# A nanobody against a phage head-tail joining protein

The target was a phage head-tail joining protein, a type of protein that helps connect a bacteriophage's capsid to its tail. Its site combined strands and loops, with hydrophobic side chains alongside polar and charged ones.

Target sequence: MLTINAPIFDIDGSEIIDDPDQSGLSQFGRRNSRVATLDGGASVNDFGYSDADRTLDIEWRPASRGQADNVARMVKAYSRLIVSCREGCFLGAPDQFTPGENTVHLRIFVERRLDQ

Starting nanobody: QVQLQESGGGLVAAGGSLRLSCAASGNTGSIIMTGWYRQAPGKERELVASILVDGEPDYADSVKGRFTISRDNAKNTVYLAMASLKPEDTAVYYCAAMTSDLDPDRRRGHGGYDYWGQGTQVTVSS

Folding the sequences together gives this model.
């Protein structure tokens, strides 16, 4: 389960995604923990934190067209969104939103983690 | 669970100052953002100011330069310092918190803010 949230009060500013595709989320989780495992600490590698390590890909089947439309609205309205998922809670900029007929994809460029 | 308690409201003359407090208790380590919102009679609730857990503030345009939001992590308290108060600032002021908790029943219908205080009245007389 994953939530997409507006960074301020918005009566429609929270969408719940019950069954997001795990591949993008798991990839992000592994990249962010990989440096810590190899060097024994929570740090970026010697070349700094790459754009790929900060890219959070969310793909899901919307519960309704209204949910997809509301995510599109939030992407347009806010320069930053809050994503809560099993991997953590993140503040990031929507980089790409690709609405399809059956599935949608939202790419978040993560600025920082909020749950630590 | 998080509980929020506002204090510091009251009656103040135009041009005056007040400081509101939002004290948090319970699972306060889960809070990622705290906001001050206000609602005047017959109006919709509006953002006044918010602060992220790491101290980054944000302000509504109507209060920029007059209001300051801050947090004291040791006391689990968020403050709203209000200066140069105007009659249009008259409202019930609420604090609210967004948490990292993934409870779908708590997320529904709250705009991402899971917890709200009961509010404190601010009245600015001319």
């Amino acid at each position: 389960m994953l939530t997409i949230n507006a960074p301020i009060f918005d009566i429609d500013g929270s969408e719940i995604i019950d069954d997001p595709d795990q591949s993008g989320l798991s990839q992000f989780g592994r990249r962010n923990s990989r440096v810590a495992t190899l060097d024994g600490g929570a740090s970026v590698n010697d070349f700094g934190y790459s754009d790929a390590d900060r890219t959070l890909d969310i793909e899901w089947r919307p519960a309704s067209r209204g949910q997809a439309d509301n995510v599109a609205r939030m992407v347009k309205a806010y320069s930053r969104l809050i994503v809560s998922c099993r991997e953590g809670c993140f503040l990031g900029a929507p980089d790409q939103f690709t609405p399809g007929e059956n599935t949608v994809h939202l790419r978040i460029f993560v600025e920082r983690r909020l749950d630590q | 669970q998080v509980q929020l308690q506002e204090s510091g409201g009251g009656l103040v003359a135009a041009g005056g100052s007040l400081r509101l407090s939002c004290a948090a208790s319970g699972n306060t380590g889960s809070i990622i953002m705290t906001g001050w919102y206000r609602q005047a009679p017959g109006k919709e609730r509006e953002l006044v100011a918010s602060i992220l857990v790491d101290g980054e503030p944000d302000y509504a345009d109507s209060v920029k330069g007059r209001f300051t939001i801050s947090r004291d992590n040791a006391k689990n308290t968020v403050y709203l310092a209000m200066a140069s108060l105007k009659p249009e600032d008259t409202a019930v002021y609420y604090c609210a918190a967004m948490t990292s908790d993934l409870d779908p029943d708590r997320r529904r219908g709250h705009g991402g803010y899971d917890y709200w205080g009961q509010g404190t009245q601010v009245t600015v007389s001319s």

Numbering runs sequentially along each chain and follows no antibody scheme. The site included the target's Pro7, Ile8 and Phe9 loop, the strand residues Ile82, Cys89 and Leu91, and Leu114. The target's Arg80 and Arg112 supplied positive charge. The nanobody engaged this surface through its framework and all three binding loops, CDR1 to CDR3.

All structures, and whether each change helped or hurt binding, were computed predictions that no measurement confirmed.

## Leu52 to Gly, Arg107 to Ser and Gly111 to Gln

In the starting nanobody, CDR2's Leu52 grazed the target's Leu91 and Arg112. In CDR3, Arg107 rested on target Ile16, and Gly111 skirted the target's Asp10 loop. Mutating all three ranked far lower. No reliable bound arrangement emerged, so contacts could not explain the drop.

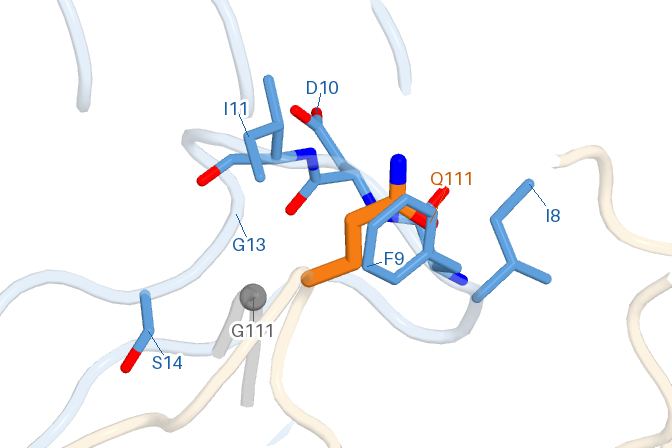
Gly111 to Gln laid onto the earlier pose, with the old residue gray, the new one orange and target residues, including Asp10, Ile11 and Ser14, blue. Here and below, any dashes link polar atoms that lie close in one sampled model; a bond that most other predictions lack is treated as absent in the text.

## Ser100 to Pro, Arg108 to Phe and Gly111 to Pro

These CDR3 residues only brushed the target: Ser100 at Cys89, Arg108 at Ile16 and Gly111 along the Asp10 loop. The design ranked far below the start and had no dependable pose. Proline restricts the backbone, so CDR3 may have been distorted, but no single mutation could be blamed.

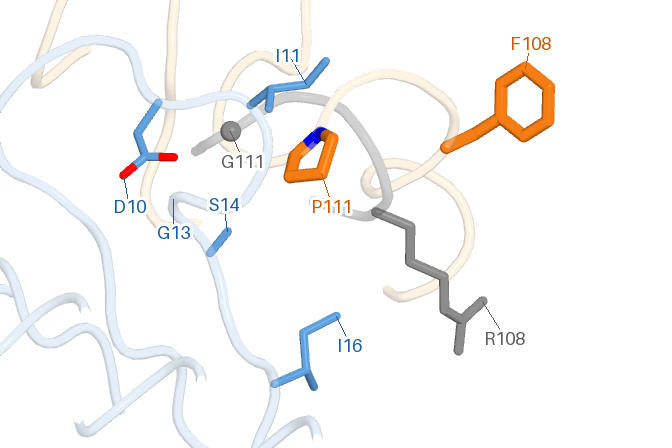
Gly111 to Pro and Arg108 to Phe, with target Asp10, Ile11, Ser14 and Ile16.

## Leu102 to Phe

Leu102 of CDR3 lay against the target's Ser84 and Cys85. With phenylalanine there, the ranking hardly moved, and leucine was retained. The ring kept Ser84 and exchanged Cys85 for target Met1 and Thr3. Binder Arg107 gained a hydrogen bond to Thr3, and binder Arg108 settled on target Ile16, apparently without net benefit.

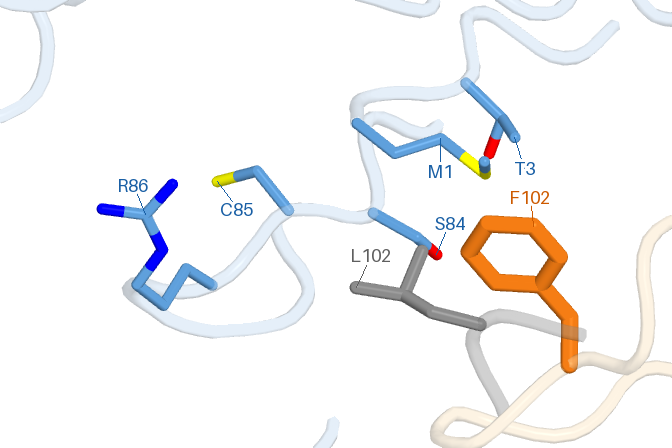
Leu102 to Phe, with target Met1, Thr3, Ser84 and Cys85.

## Gly111 to Pro

Binder Gly111, at the edge of the target's Asp10 loop, was next mutated alone. The design ranked about level with the start and was not adopted. Proline made only glancing contact with target Asp10, Ile11 and Ser14. Its tolerance suggested that the earlier proline-containing design suffered from its other mutations or from the combination.

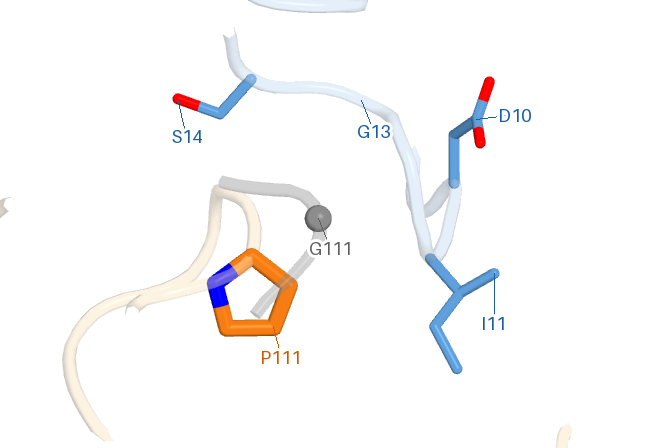
Gly111 to Pro, with target Asp10, Ile11, Gly13 and Ser14.

## Tyr113 to Phe

Tyr113 in CDR3 packed against the target's Phe9. Removing its hydroxyl gave a design that ranked higher and became the current lead. Phe113 kept the same partner, so no new contact explained the gain. A plain ring probably suited these nonpolar surroundings, where a hydroxyl could lose water without finding a hydrogen bond.

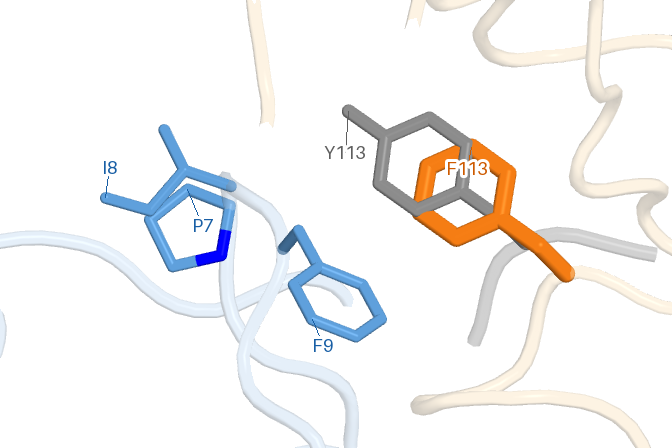
Tyr113 to Phe, with target Pro7, Ile8 and Phe9.

## Met33 to Leu

CDR1's Met33 sat on the target's Pro7. Leucine ranked higher and joined Phe113 in the current lead. It still covered Pro7, while binder Ile32 gained target Ile82 and binder Phe113 gained target Ile8. The shorter, branched side chain may have let the surrounding surfaces fit more closely.

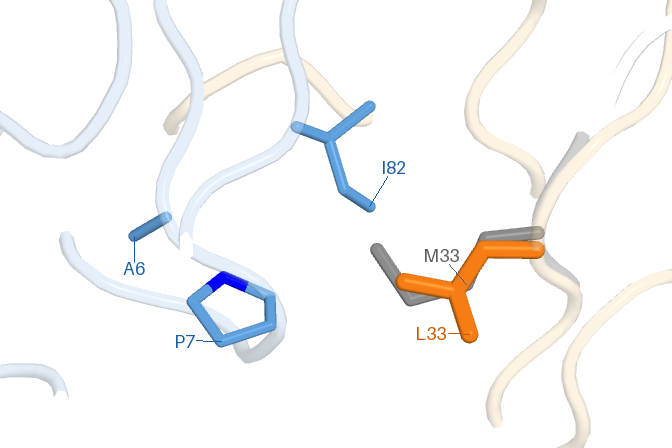
Met33 to Leu, with target Ala6, Pro7 and Ile82.

## Ile32 to Gln, Val53 to Ile and Asp54 to Glu

Ile32 of CDR1 touched the target's Ile82, Cys89 and Leu114. In CDR2, Val53 also met Leu114, and Asp54 formed a salt bridge with target Arg112. This triple mutant ranked far lower and could not be placed with confidence. A polar amide on a hydrophobic patch was one possible cause, and crowding by the larger CDR2 side chains another.

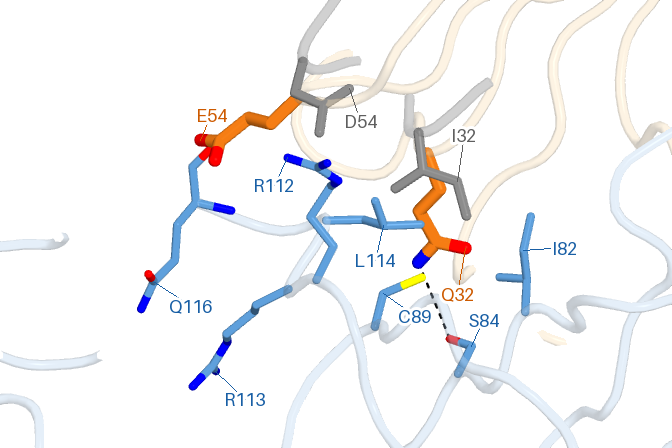
Ile32 to Gln and Asp54 to Glu, with target Ile82, Cys89, Arg112 and Leu114.

## Leu33 to Pro, Ser100 to Gly and Arg107 to Gln

In the current lead, Leu33 contacted target Pro7, Ser100 contacted target Cys89, and Arg107 had no lasting partner. Replacing them sent the design far down the ranking, with its pose uncertain. Proline and glycine could both have altered loop shape, although their effects were not separated.

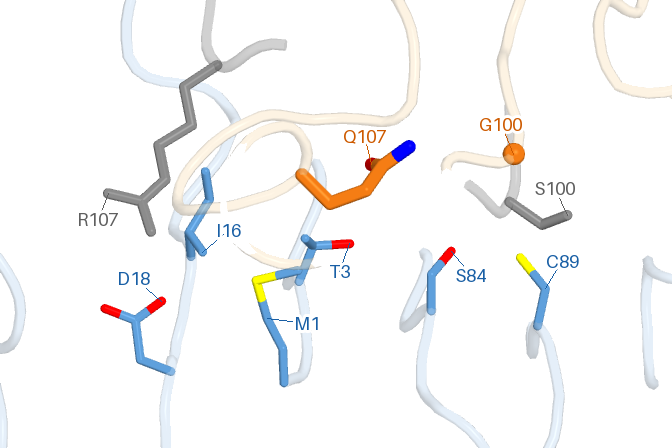
Arg107 to Gln and Ser100 to Gly laid onto the earlier pose, with target Thr3, Ile16, Ser84 and Cys89.

## Leu52 to Tyr, Arg107 to His and His110 to Tyr

Binder Leu52 now leaned on the target's Leu114. In CDR3, Arg107 remained unengaged and His110 lightly touched target Phe9 and Asp10. The design ranked far higher, and all three mutations passed into the current lead.

Tyr52 spanned target Leu91 and Leu114, whereas His107 and Tyr110 added no firm contacts. Binder Glu56 gained packing against target Arg112 and binder Phe113 against target Pro7, though binder Ile32 lost target Ile82. Broader coverage of the two leucines by an aromatic ring was a plausible reason, but the gain belonged to the three mutations together.

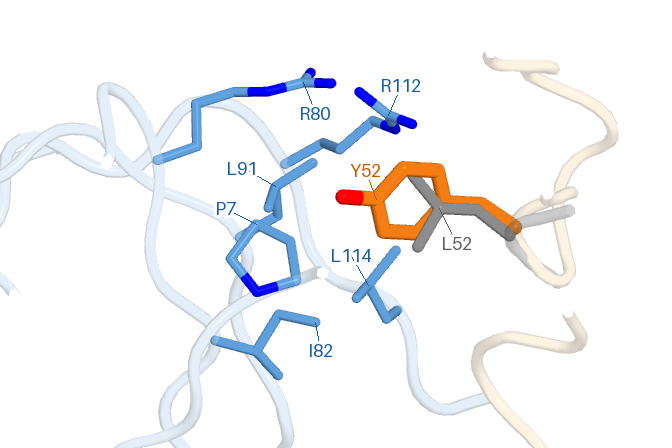
Leu52 to Tyr, with target Pro7, Leu91, Arg112 and Leu114.

## Met98 to Trp

Met98 in CDR3 fitted against the target's Asn5 and Ile82. Tryptophan ranked far lower and yielded no trustworthy complex. Its rigid double ring was probably too bulky for a space that flexible methionine could follow.

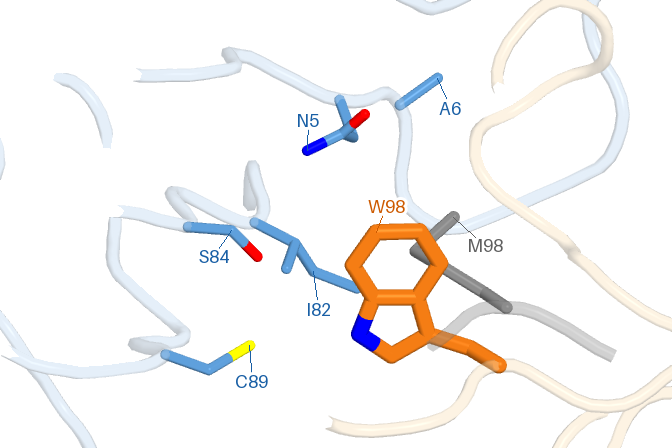
Met98 to Trp, with target Asn5, Ala6 and Ile82.

## Phe113 to Tyr

Binder Phe113 by now covered the target's Pro7, Ile8 and Phe9. Restoring the original tyrosine placed the design far below the current lead. The ring kept Ile8 and Phe9 but lost Pro7, while binder Ile32 regained target Ile82. This supported the inference that a hydroxyl fitted poorly against the nonpolar loop.

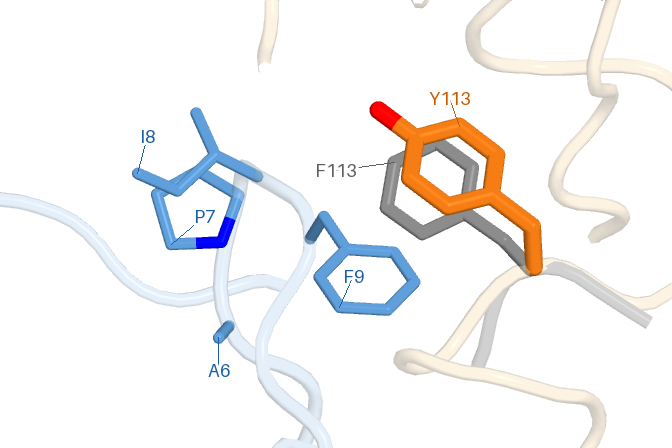
Phe113 to Tyr, with target Ala6, Pro7, Ile8 and Phe9.

## Met98 to Thr

Binder Met98, the partner of target Asn5 and Ile82, was this time shortened. The design ranked far lower, without a well-defined pose. Threonine, polar and branched near the backbone, probably could not reach as far. Together with tryptophan, it suggested a need for a long, slender side chain.

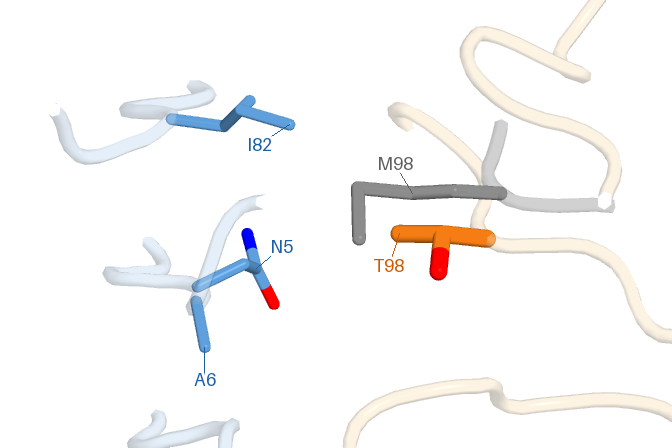
Met98 to Thr, with target Asn5, Ala6 and Ile82.

## Arg106 to Leu

Arg106 of CDR3 hydrogen-bonded to the target's Thr3 and lay along its Ile16. Leucine brought a far lower ranking. It held no steady contact, the pose shifted, and binder Leu102 lost target Met1. Arginine's reach and polar tip seemed to anchor this part of the loop.

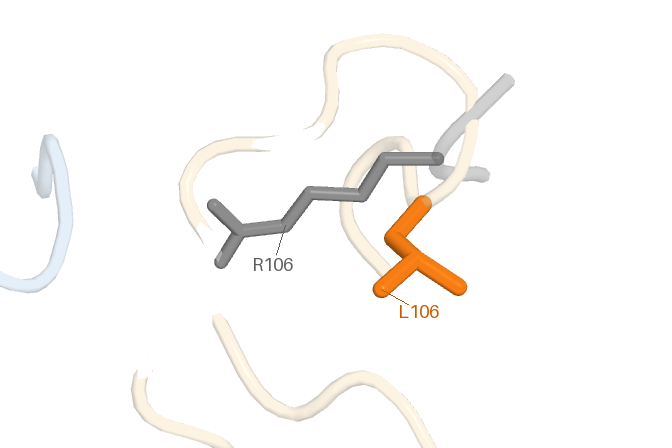
Arg106 to Leu, with the old binder laid onto the new pose and no target residue close enough to draw.

## Tyr52 to Gln

The binder's Tyr52 bridged target Leu91 and Leu114. With glutamine in its place, the design ranked far lower and had no convincing placement. A flexible amide was presumably a poor substitute for a ring against two leucines. The result showed that the position mattered, without establishing tyrosine's share of the earlier gain.

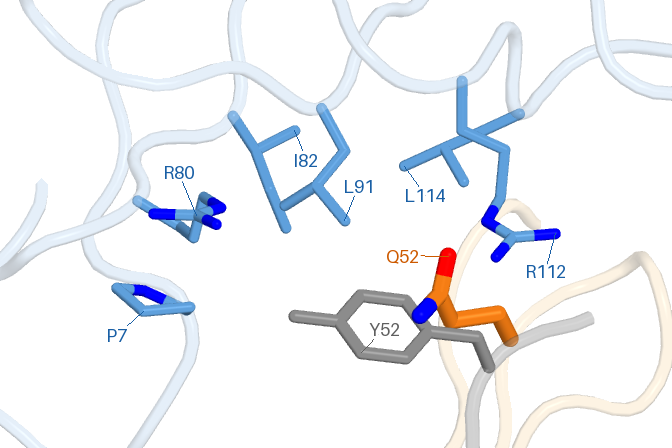
Tyr52 to Gln, with target Pro7, Leu91, Arg112 and Leu114.

## Asp54 to Gly, Pro104 to Arg and Phe113 to Tyr

Binder Asp54 paired with target Arg112, CDR3's Pro104 touched target Met1, and Phe113 covered the target's Pro7 to Phe9 stretch. The combination ranked far lower, leaving the pose unresolved. Removing a salt bridge may have contributed, but Tyr113 alone had already caused a large drop, so the other mutations could not be judged.

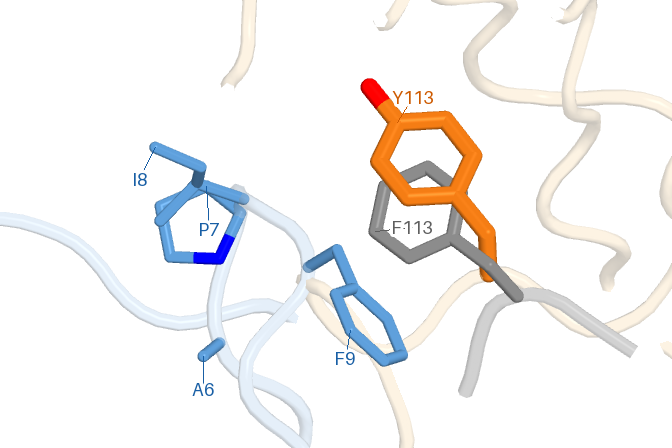
Phe113 to Tyr laid onto the earlier pose, with target Pro7, Ile8 and Phe9.

## Tyr52 to Gln, Leu102 to Val and Phe113 to Tyr

Binder Leu102 contacted the target's Met1, Ser84 and Cys85, while Tyr52 and Phe113 covered the target's leucine pair and Phe9 loop, respectively. This design ranked far below the current lead, with no reliable complex. Gln52 and Tyr113 had each been damaging alone, which left valine's effect unknown.

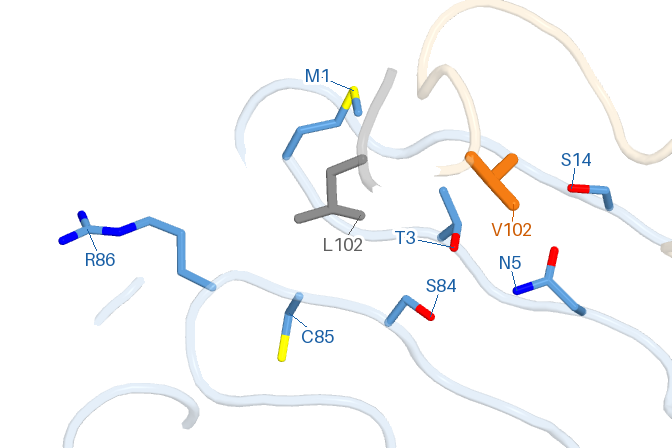
Leu102 to Val laid onto the earlier pose, with target Met1, Ser84 and Cys85.

## Val53 to Ser

Val53 of CDR2 rested against the target's Leu114. Serine ranked lower, so valine stayed. The new hydroxyl formed a hydrogen bond to the backbone of Leu114, which apparently did not repay the lost hydrophobic packing.

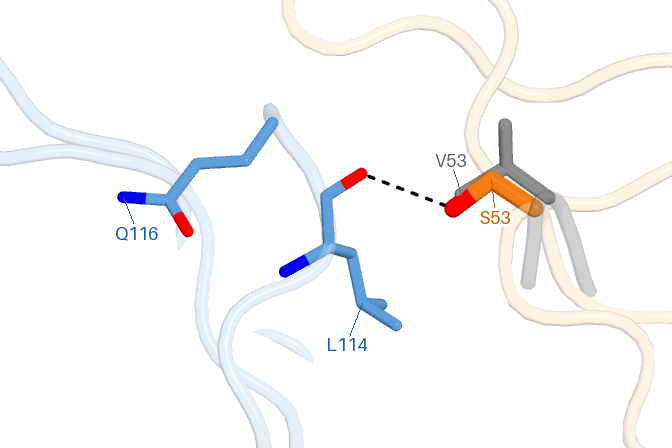
Val53 to Ser, with target Leu114 and Gln116.

## The resulting nanobody

The best design carried Met33 to Leu, Leu52 to Tyr, Arg107 to His, His110 to Tyr and Tyr113 to Phe. It ranked far higher than the start, and its interface was predicted with confidence.

Final sequence: QVQLQESGGGLVAAGGSLRLSCAASGNTGSIILTGWYRQAPGKERELVASIYVDGEPDYADSVKGRFTISRDNAKNTVYLAMASLKPEDTAVYYCAAMTSDLDPDRHRGYGGFDYWGQGTQVTVSS

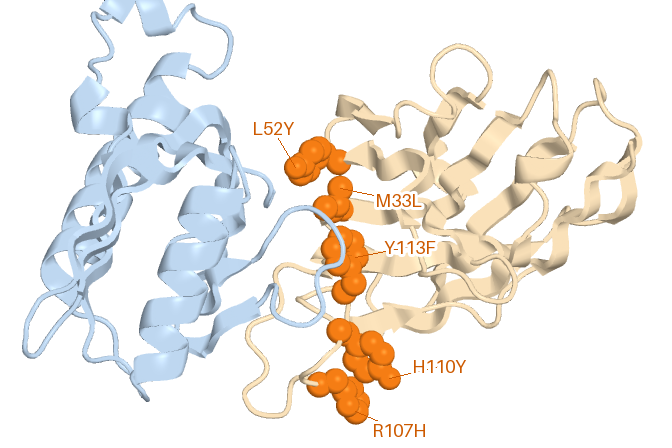
The whole final complex, with the target pale blue, the binder pale orange and side chains that differ from the start as orange spheres.

## What the target wanted from a binder

The predictions favored close nonpolar coverage of the target's Pro7, Ile8 and Phe9 loop, with phenylalanine at binder position 113 and leucine at 33. Framework Tyr37, Leu47 and Trp116 also met this loop but were never varied. Against the target's leucine pair, the preferred binder residues were aromatic Tyr52 and hydrophobic Val53.

In CDR3, the predictions favored slender Met98 against target Asn5 and Ile82, and long, hydrogen-bonding Arg106 against target Thr3 and Ile16. The binder's acidic Asp54 and Glu56 complemented the target's Arg80 and Arg112 patch, although no single mutation tested those salt bridges. Binder positions 102 and 111 tolerated phenylalanine and proline, respectively, without benefit.

The predictions argued against a ring hydroxyl at binder position 113, glutamine at 52, serine at 53, a bulky or short side chain at 98, and leucine in place of Arg106.